# Nanobody variants against a pyridoxamine 5'-phosphate oxidase domain protein

The target is a bacterial pyridoxamine 5'-phosphate oxidase N-terminal domain-containing protein.

Target sequence: MGFAAFAGHKYLNLETFKKDGTGVKTPVWFAADSSSSLDSNDARLYVYTIGVSGKVKRIRNNPRVKIAPCDMRGKVLGDWVDAQAQIVTGEEDARGVRLLNKKYFPWKQLLDFFAKFRNRQHTVFVLRSA

Starting nanobody, numbered sequentially rather than by an antibody scheme: QLQLVESGGGLVQAGGSLRLSCTASGRAVVMGWFRQGPGKEREFVALIIVIGGVTLYADSVKGRFTISRDNAKNTLYLQMNSLKSEDTAVYYCAALLDVRLIDEEGLYWGKGTRVTVSS

Modelled complex:
């Protein structure tokens, strides 16, 4: 149930679910937690998004999600995998932010600059094996 | 579409200096420099956010390279000092026109200018 298929990929497609079971697919940035192997049951991926979005609301209502590696436009490049999503705060948010800052340098810093300029906040999720 | 024309590349001895220029045919919100060394992936060097002049540098060039821009000439510069052999690369000017496309794939690219640093 690990995330080995995501190694080396820039984007993952995140499918979150409405109350009626309808899936909504969006490409997102992610960074792997370096403290564990991607193929272990303890594997964690941190996902970045700006602002309060539909995916944030859907995850709060239903934390079960599906993920697949994809390109920038969401074209799926591998198999879909079940995962659990959790919005993180405090120290875990800070850890996710550090990993994302490193992986997406300088793009994350630009995005944060323009998000701050537009008075928007980020949200970080952690993804774990289902 | 936006065109970017680089100039100023050449052969320089280690420890030397070189200044790259990039003239843009239109306005951008971010401009920057990337480089690709032999057998390597293209890597970020420096960028400038046009409004406000905020800059970012790769750790490998911080303190040695300076990015700047002349608004009147719509020209981006990279002043490269204390050059090392590992700075040998093709240097590409890049520009981002739309903040909604903050991503490497949202960039416009020049054709590149070659810099060779000899020991």
């Amino acid at each position: 149930m690990g995330f080995a298929a995501f190694a080396g990929h820039k984007y993952l497609n995140l499918e979150t679910f409405k109350k009626d079971g309808t899936g909504v697919k969006t490409p997102v940035w992610f960074a792997a937690d370096s403290s564990s192997s991607l193929d272990s049951n303890d594997a964690r991926l941190y996902v970045y998004t700006i602002g309060v979005s539909g995916k944030v609301k859907r995850i709060r209502n239903n934390p079960r999600v599906k993920i697949a590696p994809c390109d920038m436009r969401g074209k799926v490049l591998g198999d879909w995998v079940d995962a659990q999503a959790q919005i993180v705060t405090g120290e875990e948010d800070a850890r996710g932010v550090r990993l994302l800052n490193k992986k997406y340098f300088p793009w994350k810093q630009l995005l944060d600059f323009f998000a701050k300029f537009r008075n928007r906040q980020h949200t970080v999720f952690v993804l774990r094996s289902a | 579409q936006l065109q970017l024309v680089e100039s100023g590349g050449g052969l320089v001895q280690a420890g030397g200096s070189l200044r790259l220029s990039c003239t843009a045919s239109g306005r951008a919100v971010v401009m920057g420099w990337f480089r690709q060394g032999p057998g390597k992936e293209r890597e970020f060097v420096a960028l400038i956010i046009v409004i406000g002049g905020v800059t970012l540098y790769a750790d490998s060039v911080k303190g040695r390279f300076t990015i700047s821009r002349d608004n009147a000439k719509n020209t981006l510069y990279l002043q490269m000092n204390s050059l090392k052999s590992e700075d040998t690369a093709v240097y590409y000017c890049a520009a981002l026109l739309d903040v909604r496309l903050i991503d490497e794939e949202g960039l416009y690219w020049g054709k590149g200018t070659r810099v060779t640093v000899s020991s």

All structures and binding effects here are computed predictions, with no experimental measurements behind them.

## Along the target's helical face

Q: What does V99F do to the starting binder?

A: The variant ranks lower, so the start remains the running best. Binder V99 rests against target F114, whereas with F99 the model cannot place the binder reliably. Both side chains are hydrophobic, so the likely difficulty is the size of the ring.

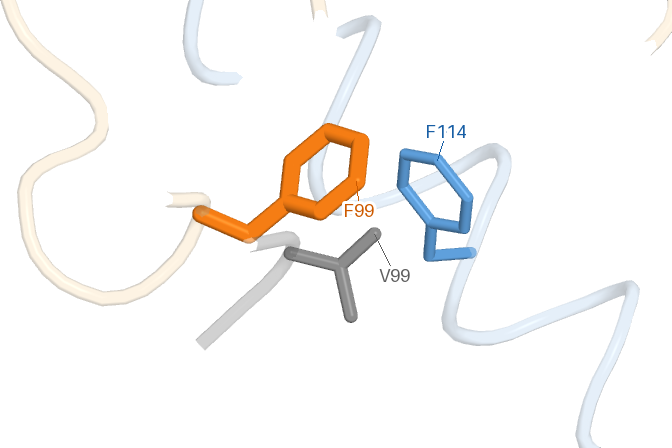
V99F is shown with the old side chain in gray, the new one in orange and target F114 in blue. The close-ups each come from a single predicted structure, whose polar contacts are dashed; the discussion ignores those that don't recur across predictions.

Q: How does the binder fare with I49V?

A: Its rank is about the same, and the replacement is not kept. Binder I49 touches target L110 and F113, while valine, a carbon shorter, reaches only F113. The contact with L110 from this position seems dispensable.

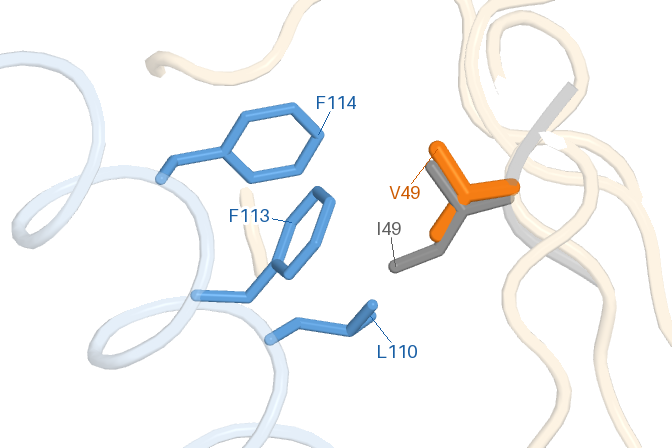
I49V appears beside target L110, F113 and F114.

Q: What follows from L47F in the binder?

A: Predicted affinity rises, and this variant becomes the running best. Binder L47 lies against target P106 and L110, and F47 keeps both while also reaching W107. The broader aromatic side chain probably covers this nonpolar patch more fully.

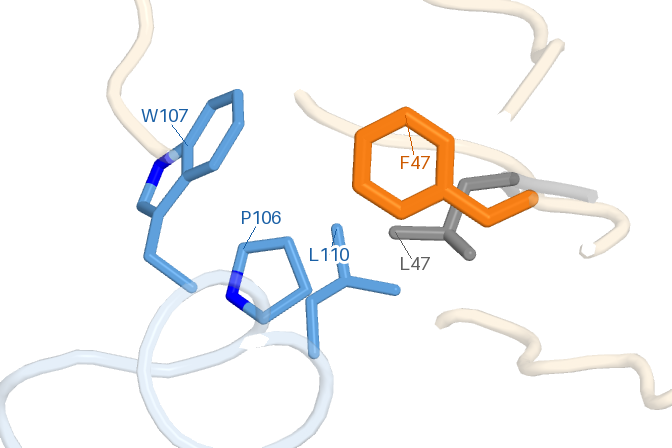
L47F is drawn with target P106, W107 and L110.

Q: Where does the binder rank with V99M/L107Y?

A: It ranks far lower, and neither replacement is kept. In the running best, binder V99 meets target F114 and binder L107 meets target W107. The variant has no dependable modelled arrangement. Larger side chains may crowd these aromatic neighbors, but the two effects cannot be separated.

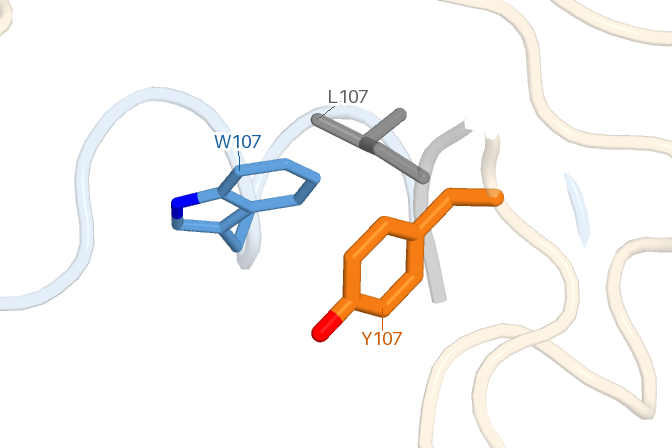
L107Y is shown near target W107, with the variant laid onto the earlier design's pose.

Q: What happens when the binder takes V30W/I102V?

A: It is far less likely to bind, by the model, and the running best stands. Binder V30 touches target L110 and F114, and binder I102 sits among target W107, L110 and L111. The variant's placement is too uncertain to give new contacts. Added bulk at 30, lost reach at 102, or both could be responsible.

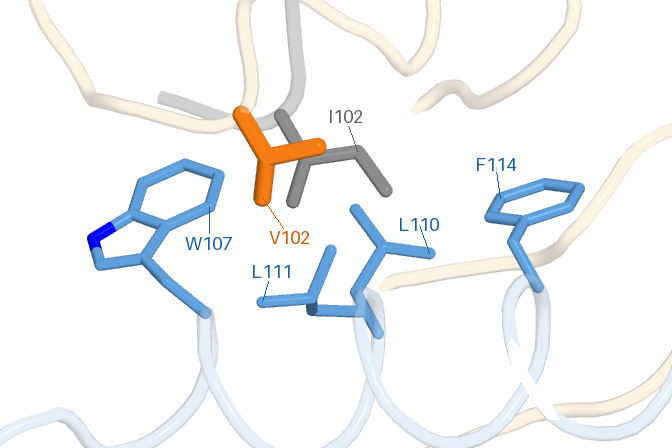
I102V appears with target W107, L110, L111 and F114.

Q: How does F47L/L56G affect the binder?

A: The variant is far inferior by the score and is set aside. Binder F47 covers target P106, W107 and L110, with binder L56 against target F105 and P106. No trustworthy complex emerges after the change. F47L undoes the earlier gain, and removing the side chain at 56 probably adds to the loss.

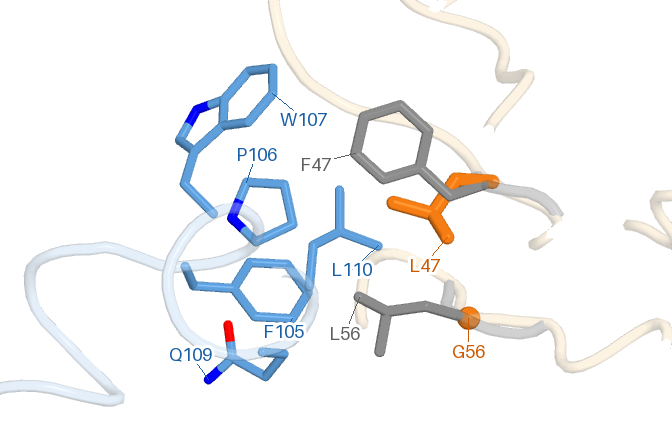
F47L/L56G is overlaid on the earlier design's pose beside target F105, P106, W107, Q109 and L110.

Q: What does the binder replacement V30Y do?

A: Predicted affinity falls sharply, so V30 stays. Valine nestles against target L110 and F114, but tyrosine leaves the model without a convincing fit. Together with the variant containing V30W, this suggests there is little room here for an aromatic ring.

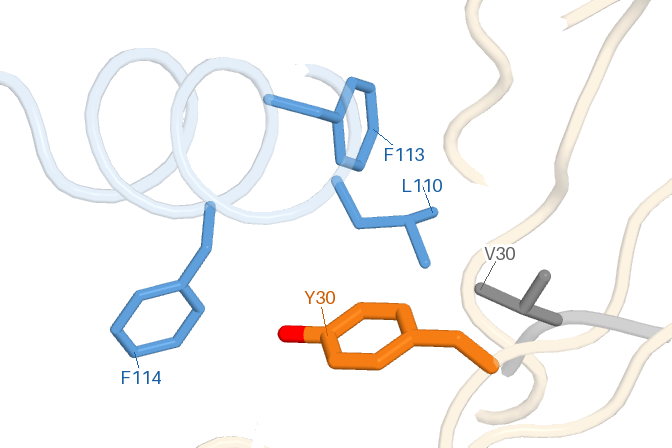
V30Y is drawn next to target L110, F113 and F114.

## The helical face and the loops at target F105 and M72

Q: How does a binder with L56I/G106Y compare?

A: It ranks higher, and both replacements join L47F in the running best. Binder I56 keeps leucine's contact with target F105 and trades P106 for L110. Binder G106 has no consistent partner, whereas Y106 leans on target M72, and aromatic rings often pair well with methionine. Either replacement, or both, could supply the gain.

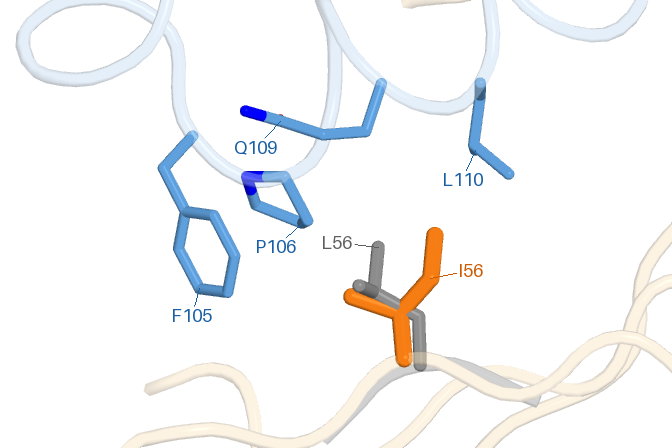
L56I is shown with target F105, P106, Q109 and L110.

Q: What is the effect of I49W on the binder?

A: By the model, binding becomes far less likely, and I49 is retained. In the running best it touches target L110, F113 and F114, while the tryptophan variant cannot be positioned with confidence. Since valine is tolerated, this site seems to accept a small trim more easily than a large addition.

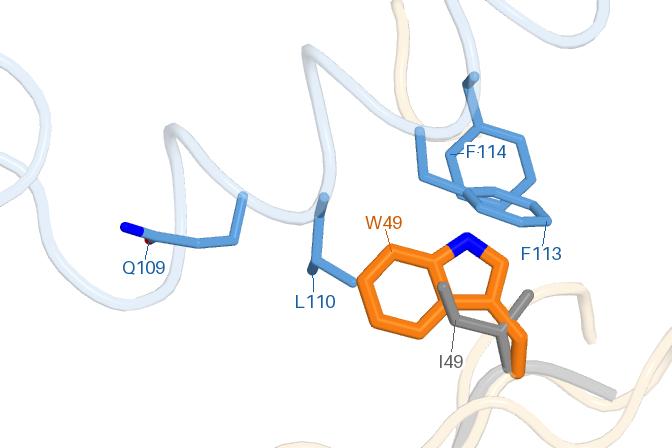
I49W is laid onto the earlier design's pose near target Q109, L110, F113 and F114.

Q: Where does I56F/E104V leave the binder?

A: It ranks far lower, and the running best is unchanged. Binder F56 meets the polar target Q109 in place of isoleucine's hydrophobic partners, F105 and L110. Binder position 104 touches target W107 as either glutamate or valine. Lost packing at 56 is a plausible cause, though removing the charge at 104 may also matter.

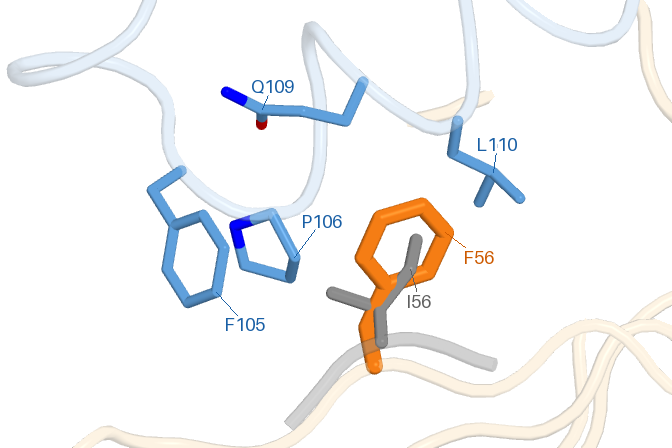
I56F appears alongside target F105, P106, Q109 and L110.

## Around target Y11, W29 and R118

Q: What comes of R100E/D103W in the binder?

A: Predicted affinity is about level, and the pair is not adopted. Binder R100 only grazes target R118, whereas E100 forms salt bridges with target R118 and R120. Binder W103 loses aspartate's hydrogen bond to target Y11, keeps M72 and adds W29. Gains and losses may cancel, but the contacts alone do not settle this.

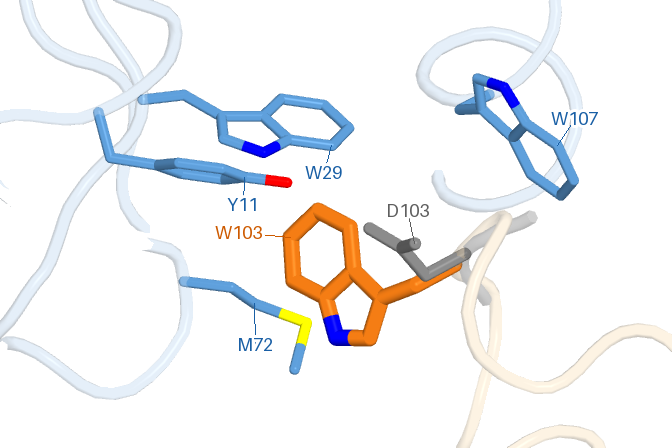
D103W is drawn among target Y11, W29, M72 and W107.

Q: How does the binder respond to D103L alone?

A: The variant is roughly equal by the score, so D103 remains. Aspartate hydrogen-bonds to target Y11 and touches M72, while leucine lies against target W29 instead. Hydrophobic contact can apparently stand in for the polar interaction.

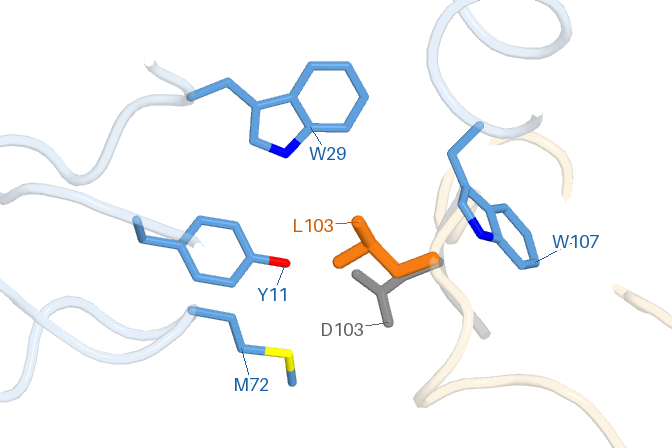
D103L is shown near target Y11, W29, M72 and W107.

## From target F105 and W107 to K10

Q: What does I56R mean for the binder?

A: Predicted affinity falls steeply, and I56 is kept. Isoleucine sits against target F105 and L110, but with arginine the model finds no reliable binding position. A long, charged side chain probably suits this oily surface poorly.

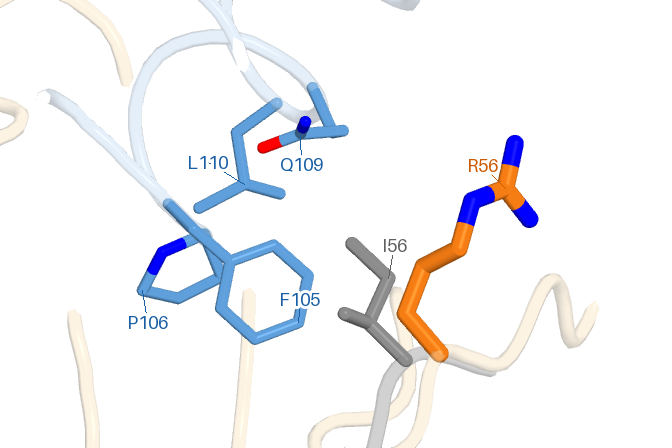
I56R appears next to target F105, P106, Q109 and L110.

Q: How does the binder do with I56V/D103W?

A: It is inferior by the score, and the running best holds. Binder V56 retains target F105 but loses L110. Binder W103 rests on target Y11 and M72 without aspartate's hydrogen bond. Because the R100E/D103W variant ranks level, the shorter side chain at 56 is the likelier cause, though neither replacement is tested alone.

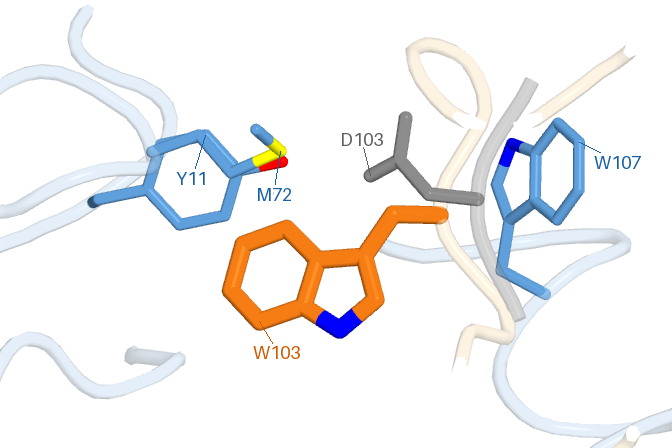
D103W is drawn with target Y11, M72 and W107.

Q: What happens with F47H in the binder?

A: The variant ranks far lower, so F47 stays. Phenylalanine spans target P106, W107 and L110, while histidine yields no credible complex. Leucine also makes contacts here, which suggests that hydrophobic character matters more than simply having a ring.

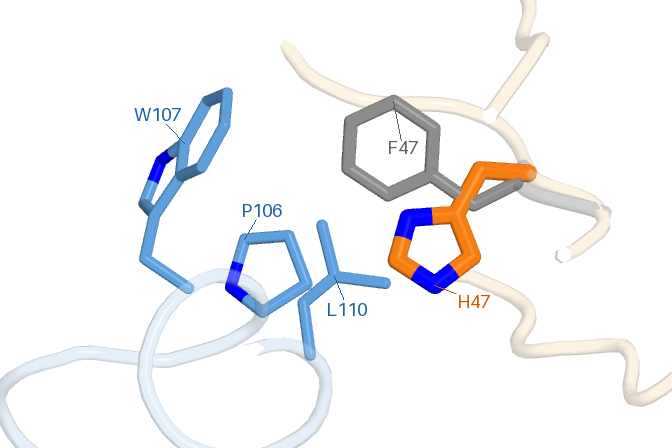
F47H is overlaid on the earlier design's pose with target P106, W107 and L110.

Q: How does I102L change the binder's standing?

A: It is more likely to bind, by the model, and I102L enters the running best. Both side chains touch target W107, L110 and L111, so the contacts do not explain the gain. Leucine branches farther from the backbone and may fit the same space more comfortably.

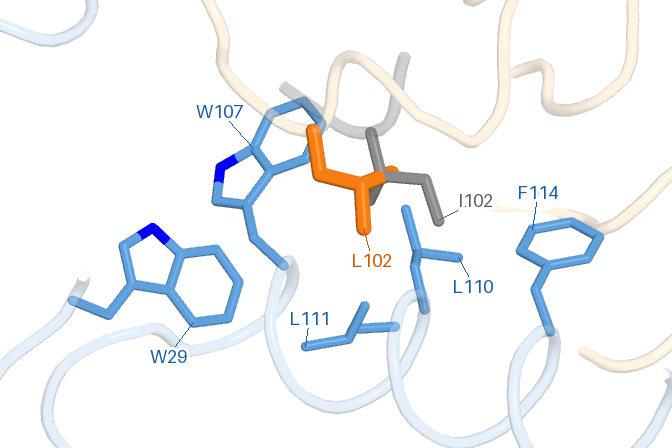
I102L is shown among target W29, W107, L110, L111 and F114.

Q: What results from D103G in the binder?

A: Predicted affinity falls, and D103 is retained. In the running best it forms a salt bridge with target K10, hydrogen-bonds to Y11 and touches M72. Glycine merely brushes target W107. Unlike leucine or tryptophan, it has no side chain to offer substitute contacts, which may explain the drop.

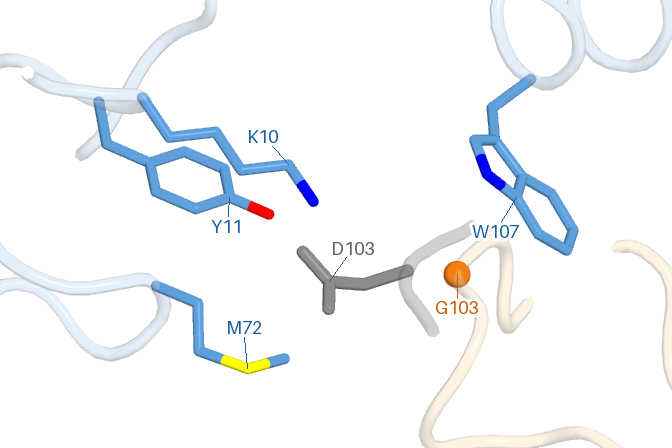
D103G appears with target K10, Y11, M72 and W107.

## The whole interface

The overall best design carries L47F/L56I/I102L/G106Y. It ranks far higher than the start, and its interface is predicted with moderate confidence.

Final sequence: QLQLVESGGGLVQAGGSLRLSCTASGRAVVMGWFRQGPGKEREFVAFIIVIGGVTIYADSVKGRFTISRDNAKNTLYLQMNSLKSEDTAVYYCAALLDVRLLDEEYLYWGKGTRVTVSS

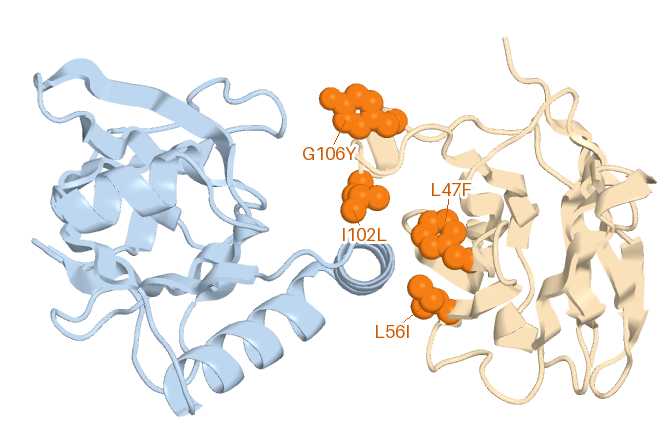
The final complex shows the target in pale blue and the binder in pale orange, with side chains that differ from the start as orange spheres.

The predictions favor a closely fitted hydrophobic surface over the target's F105 to F114 stretch. On the binder, that means phenylalanine at 47 against target P106, W107 and L110, and leucine at 102 against target W107, L110 and L111. Compact aliphatic side chains suit the binder positions facing target F113 and F114: valine at 30 and 99, and isoleucine or valine at 49. Binder I56 near target F105 and binder Y106 on target M72 are favored as a pair.

Binder position 103 is more permissive. Aspartate complements target K10 and Y11, yet leucine ranks about as well through different contacts.

The predictions argue against aromatic bulk at binder positions 30, 49 and 99, histidine at 47, arginine at 56 and glycine at 103. Glycine, valine and phenylalanine at 56, like V99M, I102V, E104V and L107Y, appear only in lower-ranking pairs, so they call for caution although their separate effects are unknown.